Substitutions in a nanobody against an Oleiphilus HPt domain-containing protein

The target is an HPt domain-containing protein from unclassified Oleiphilus: MSDQTSESQCIDMDKLTETFMNNMDIVKQVLSSFKGSFVTFEEEFLNAQQQGDTELMSRLAHGLKGSAGNIRASSLSAKAADLQHKIDLGEAPGLLAEEVISGLAALICEIDAVTTG

The starting nanobody, numbered sequentially like the target, is: QVQLQESGGGLVQAGGSLRLSCTASGRTDLIYAMGWFRQAPGKDREFVAAIEWSGGRTDNAGSVKGRFTISRDNAKNTVYLQMNSLKPEDTAVYYCAAAVMQLGPGNYVYVYWGQGTQVTVSS

All structures and effects described here come from computation, not from experiment.

Can you tell whether glutamine in place of Met101, a CDR3 residue resting against the target's Phe20, Val30 and Asn70, affects binding? It seems to: predicted binding weakens sharply. No reliable bound arrangement emerges, probably because a polar amide suits this largely hydrophobic patch poorly. The starting design remains the parent sequence.

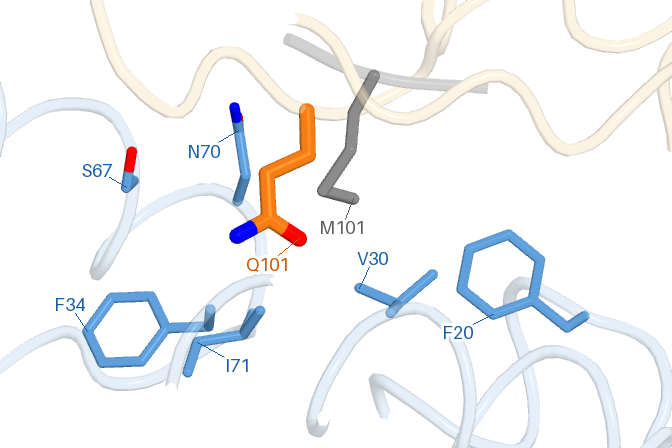
Met101 (gray) and its glutamine replacement (orange) are shown with target residues (blue) including Phe20, Val30 and Asn70. Here and below, any dashes link polar atoms that lie close in one sampled model; a bond that most other predictions lack is treated as absent in the text.

In CDR3, Leu103 touches the target's Ser33, Phe34 and Ser67, and its backbone hydrogen-bonds to Ser67. Is isoleucine in its place predicted to strengthen or weaken binding? It is predicted to strengthen it, and joins the parent sequence. Ile103 keeps Phe34 and Ser67, while the binder's Gly104 takes over the hydrogen bond, suggesting a favorable shift of the loop.

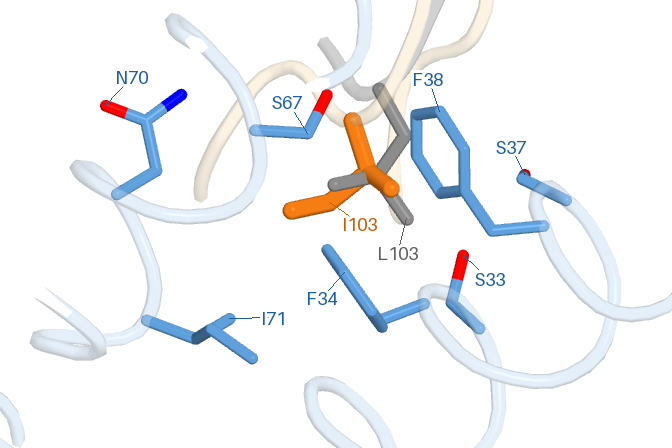
Isoleucine replaces Leu103 near the target's Ser33, Phe34 and Ser67.

Would you expect glutamine in place of Val109, which lies in CDR3 against the target's Val30 and Ser33, to help engagement? No, it should hinder it severely, so valine stays. The variant cannot be placed with confidence, perhaps because glutamine is too long and polar for this spot.

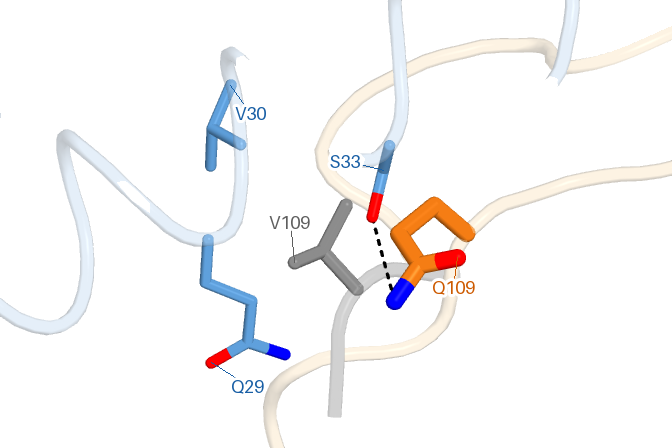
Glutamine replaces Val109 near the target's Gln29, Val30 and Ser33.

Does alanine in place of Arg27, a CDR1 residue touching the target's Met21, improve predicted binding, or is it a liability? Neither; it is neutral and is not kept. Ala27 has no lasting contact, which suggests that arginine contributes little overall.

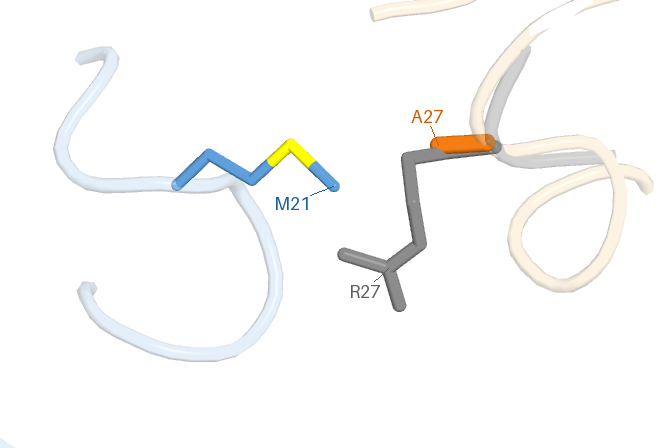
Alanine replaces Arg27 near the target's Met21, with the old binder overlaid on the new pose.

In CDR3, Val100 meets the target's Phe20, Ile103 meets Phe34 and Ser67, and Val111 meets Ile26 and Gln29. Do leucine, tyrosine and proline in their respective places strengthen the binder's hold? No, modelled binding gets far weaker, and all three are dropped. No convincing complex forms. Proline may distort the loop or the larger side chains may crowd it, but this trial cannot separate them.

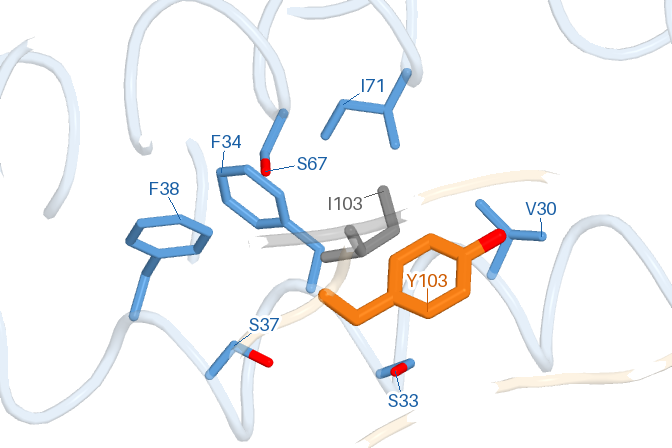
Tyrosine replaces Ile103 near the target's Phe34, Phe38 and Ser67.

Can you tell whether glycine in place of Asn107, a CDR3 residue that grazes the target's Ser37, affects binding? It seems to: predicted binding improves, and glycine is carried forward. Gly107 makes no persistent contact, so the contacts do not explain the gain.

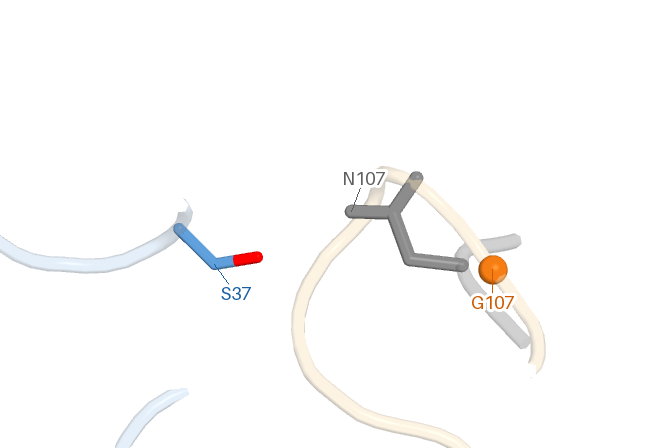
Glycine replaces Asn107 near the target's Ser37.

Is phenylalanine in place of Ile103, which sits against the target's Phe34 and Ser67, predicted to strengthen or weaken binding? Neither; predicted binding stays about the same, and isoleucine remains. The ring additionally reaches the target's Val30, Ser33 and Ile71, but backbone hydrogen bonds from the binder's Gln102 to Asn70 and Gly104 to Ser67 disappear. The gains and losses may cancel.

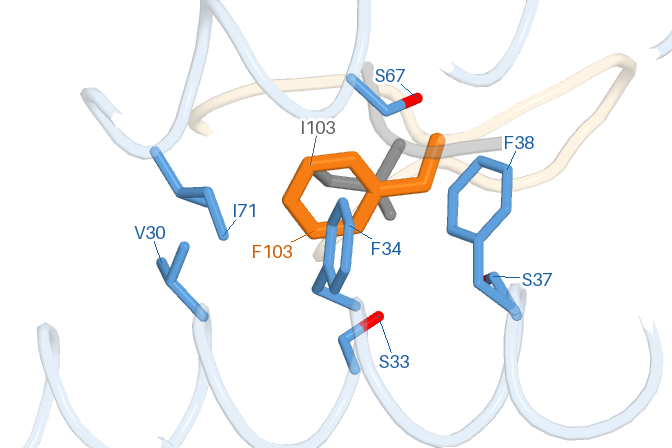
Phenylalanine replaces Ile103 near the target's Val30, Phe34, Ser67 and Ile71.

With Gly107 now in the parent sequence, would you expect glutamine in place of Val109, still against the target's Val30 and Ser33, to help? No, it should greatly hinder engagement, and is discarded. Again there is no dependable placement, consistent with a need for a compact, nonpolar side chain.

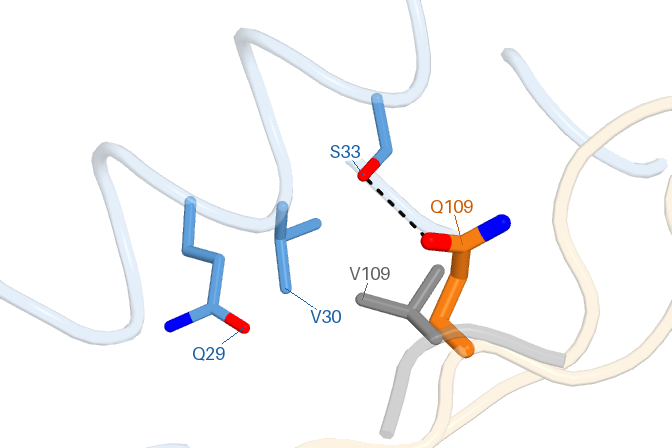
Glutamine replaces Val109 beside the target's Gln29, Val30 and Ser33.

The binder's Arg27 touches the target's Met21, while in CDR3 Tyr110 brushes Gln29 and Tyr112 leans on Ile26. Do glutamate, asparagine and histidine in their respective places improve binding, or are they a liability? Together they are a large predicted liability and are not kept. The bound arrangement becomes uncertain. Losing both tyrosines may undermine CDR3, though no single substitution can be blamed.

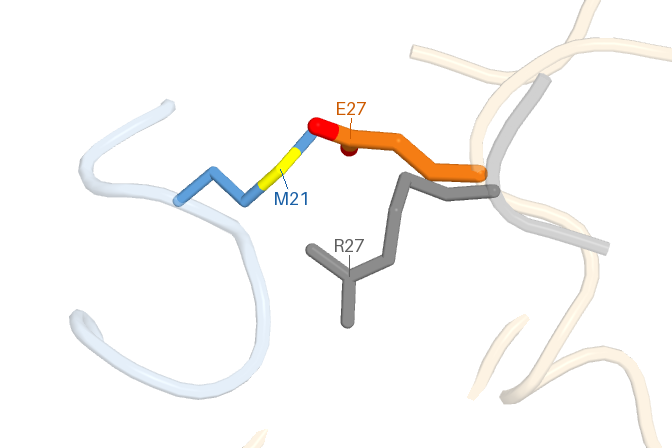
Glutamate replaces Arg27 near the target's Met21, with the variant overlaid on the earlier pose.

Does phenylalanine in place of Met101 strengthen the hold that methionine has through the target's Phe20, Val30 and Asn70? No, computed binding gets much weaker, and methionine stays. There is no trustworthy structure to inspect. Since glutamine also fares badly, the site probably needs a side chain that is both nonpolar and flexible.

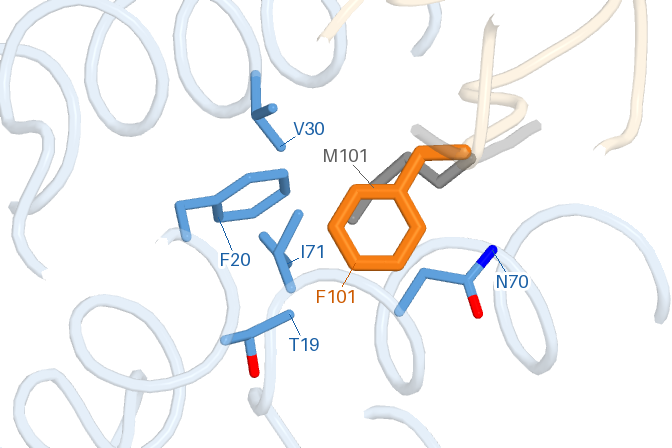
Phenylalanine replaces Met101 near the target's Phe20, Val30 and Asn70.

Can you tell whether phenylalanine in place of Tyr112, which rests on the target's Ile26, affects predicted binding? It doesn't appear to, and tyrosine is retained. Phe112 also rests on Ile26, so the hydroxyl seems dispensable.

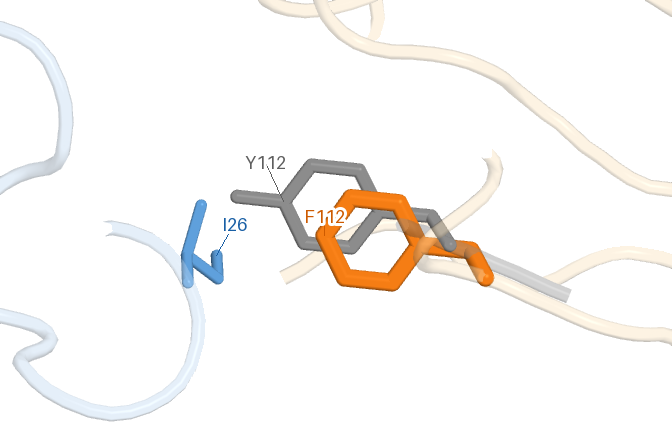
Phenylalanine replaces Tyr112 near the target's Ile26.

The binder's Ile103 touches the target's Phe34 and Ser67, whereas Gly55 in CDR2 and Gly107 have no regular partner. Is a variant with serine in place of Gly55, phenylalanine in place of Ile103 and asparagine in place of Gly107 predicted to bind more strongly or more weakly? It is predicted to bind more strongly, and becomes the parent sequence.

Phe103 meets the target's Ser33, Phe34, Ser37, Phe38, Ser67 and Ile71, and Asn107 hydrogen-bonds to Ser37. Ser55 makes no stable contact, and Gly104 loses its bond to Ser67. Phenylalanine alone is neutral and asparagine trails glycine alongside Ile103, so the two may cooperate, though Ser55 could also contribute.

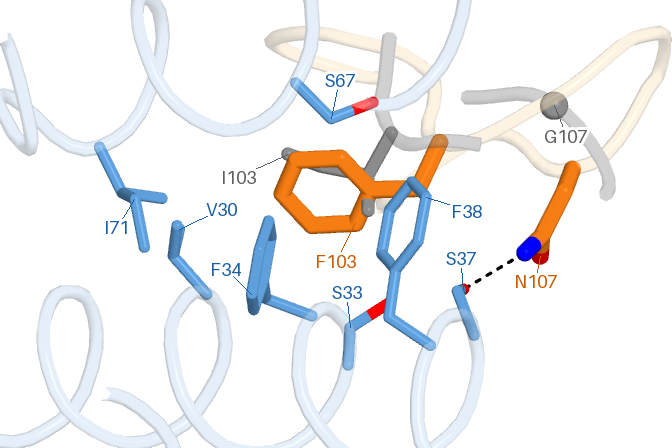
Phenylalanine replaces Ile103 and asparagine replaces Gly107 near the target's Phe34, Ser37 and Phe38.

In CDR3, Gln102 skims the target's Ser67 and Asn70, Phe103 occupies the patch around Phe34 and Phe38, and Gly106 has no consistent contact. Would you expect serine, leucine and phenylalanine in their respective places to help engagement? No, they should hinder it, and the parent sequence stands. Ser102 skims the same residues and Phe106 finds no partner. Leu103 keeps only Ser33, Phe34 and Ser37, a retreat that may explain the decline even though the binder's Met101 gains Ile71. The other substitutions could share the blame.

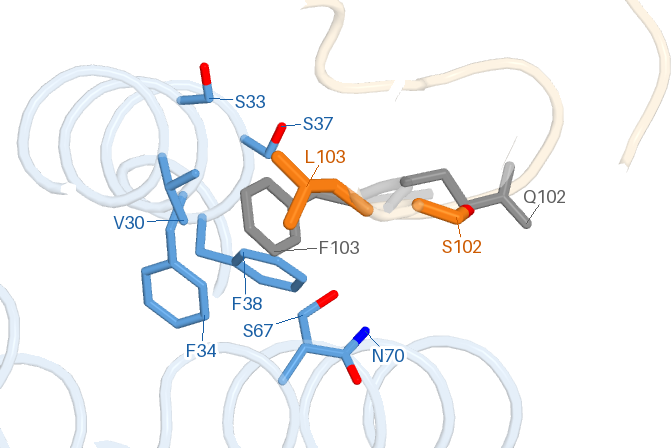
Leucine replaces Phe103 and serine replaces Gln102 near the target's Phe34, Phe38, Ser67 and Asn70.

Does isoleucine in place of Phe103, whose ring reaches from the target's Ser33 and Phe38 to Ile71, strengthen the hold? No, predicted binding gets weaker, so phenylalanine stays. Ile103 touches only Phe34 and Ser67, although Gly104 regains its hydrogen bond. With Ser55 and Asn107 present, the ring's broader packing appears to outweigh that bond.

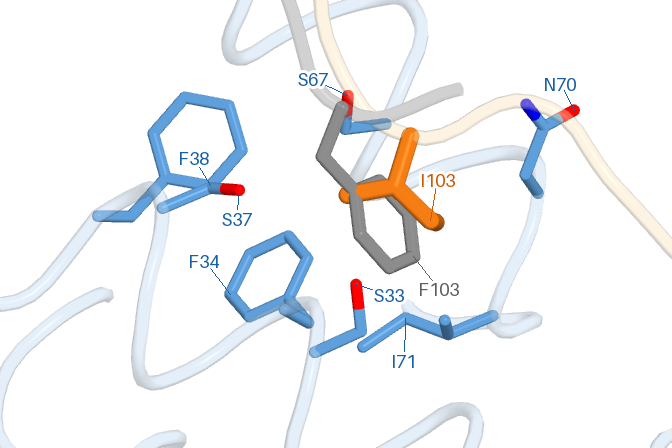
Isoleucine replaces Phe103 near the target's Phe34, Phe38, Ser67 and Ile71.

Can you tell whether valine in place of Tyr112, which lies against the target's Ile26, affects modelled binding? It doesn't appear to, and is not adopted. Val112 loses that contact, while Leu30 in the binder's CDR1 picks up the target's Met21. Either the ring adds little or the new contact compensates.

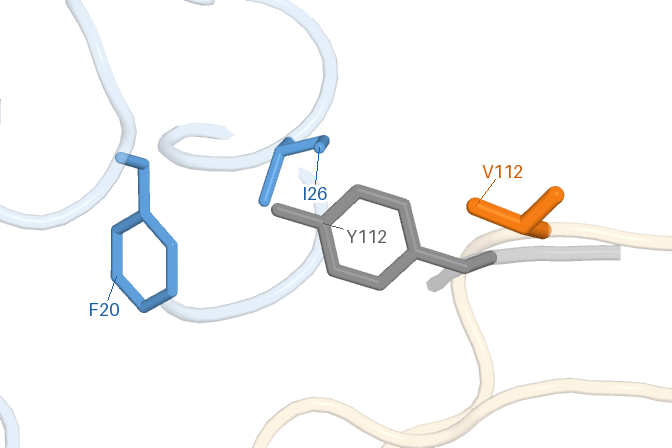
Valine replaces Tyr112 near the target's Phe20 and Ile26.

Is valine in place of Arg27, which now only brushes the target's Thr19 and Met21, predicted to strengthen or weaken binding? It is predicted to strengthen it, and is kept. Val27 settles against Met21. A short, branched hydrophobic group plausibly suits methionine better than a mobile, charged one, while offering reach that alanine lacks.

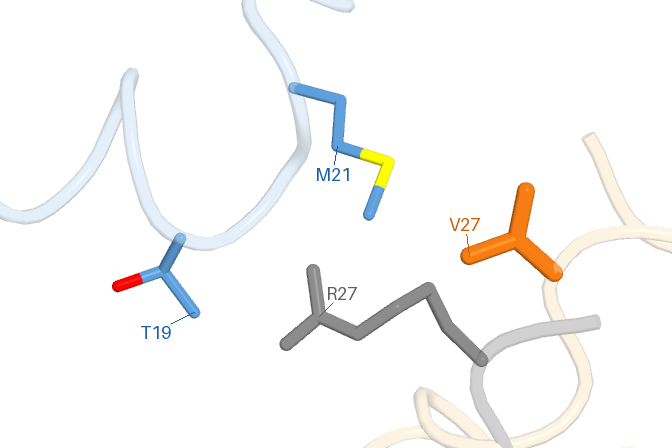
Valine replaces Arg27 near the target's Thr19 and Met21.

Does glutamate in place of Tyr110, which lightly touches the target's Gln29, improve binding, or is it a liability? It is a severe predicted liability, so tyrosine stays. No credible complex emerges, which so light a contact does not explain. The ring may support CDR3, or the target's nearby Asp25 may repel the new charge.

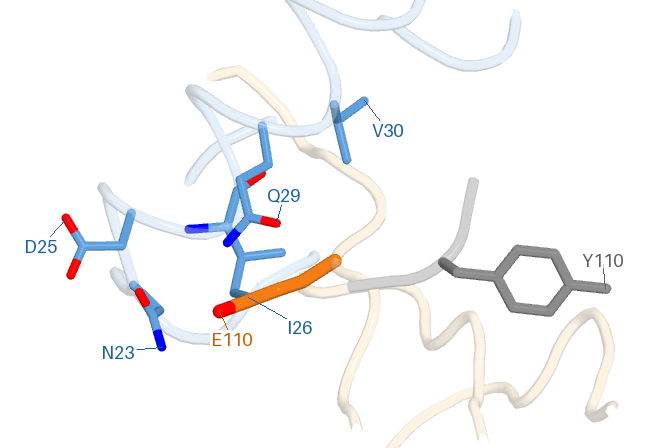
Glutamate replaces Tyr110 near the target's Asp25, Ile26 and Gln29, with the variant overlaid on the earlier pose.

The best design has valine in place of Arg27, serine in place of Gly55 and phenylalanine in place of Leu103. It is predicted to bind far better than the start, with moderate confidence in its modelled interface. Its sequence is: QVQLQESGGGLVQAGGSLRLSCTASGVTDLIYAMGWFRQAPGKDREFVAAIEWSSGRTDNAGSVKGRFTISRDNAKNTVYLQMNSLKPEDTAVYYCAAAVMQFGPGNYVYVYWGQGTQVTVSS

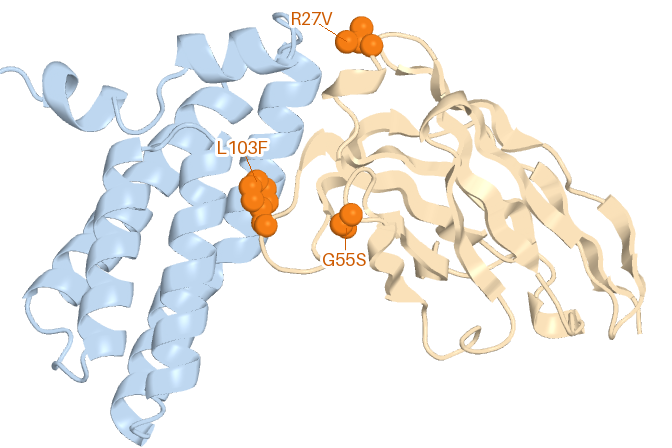
The final complex shows the target in pale blue and the binder in pale orange, with side chains that differ from the start as orange spheres.

The predictions favor a largely hydrophobic CDR3 laid along the target's helices. At its core are flexible Met101 against the target's Phe20, Val30 and Asn70, and compact Val109 against Val30 and Ser33. Phe103 is favored against Phe34, Phe38, Ser67 and Ile71 when the binder also carries Ser55 and Asn107, the latter hydrogen-bonding to Ser37. In CDR1, a small hydrophobic residue such as Val27 suits the target's Met21.

The binder's Val100 and Val111 add packing, though neither is tested alone, and position 112 tolerates phenylalanine or valine. The predictions argue against glutamine at 101 or 109, phenylalanine at 101, glutamate at 110, and shrinking Phe103 once Ser55 and Asn107 accompany it.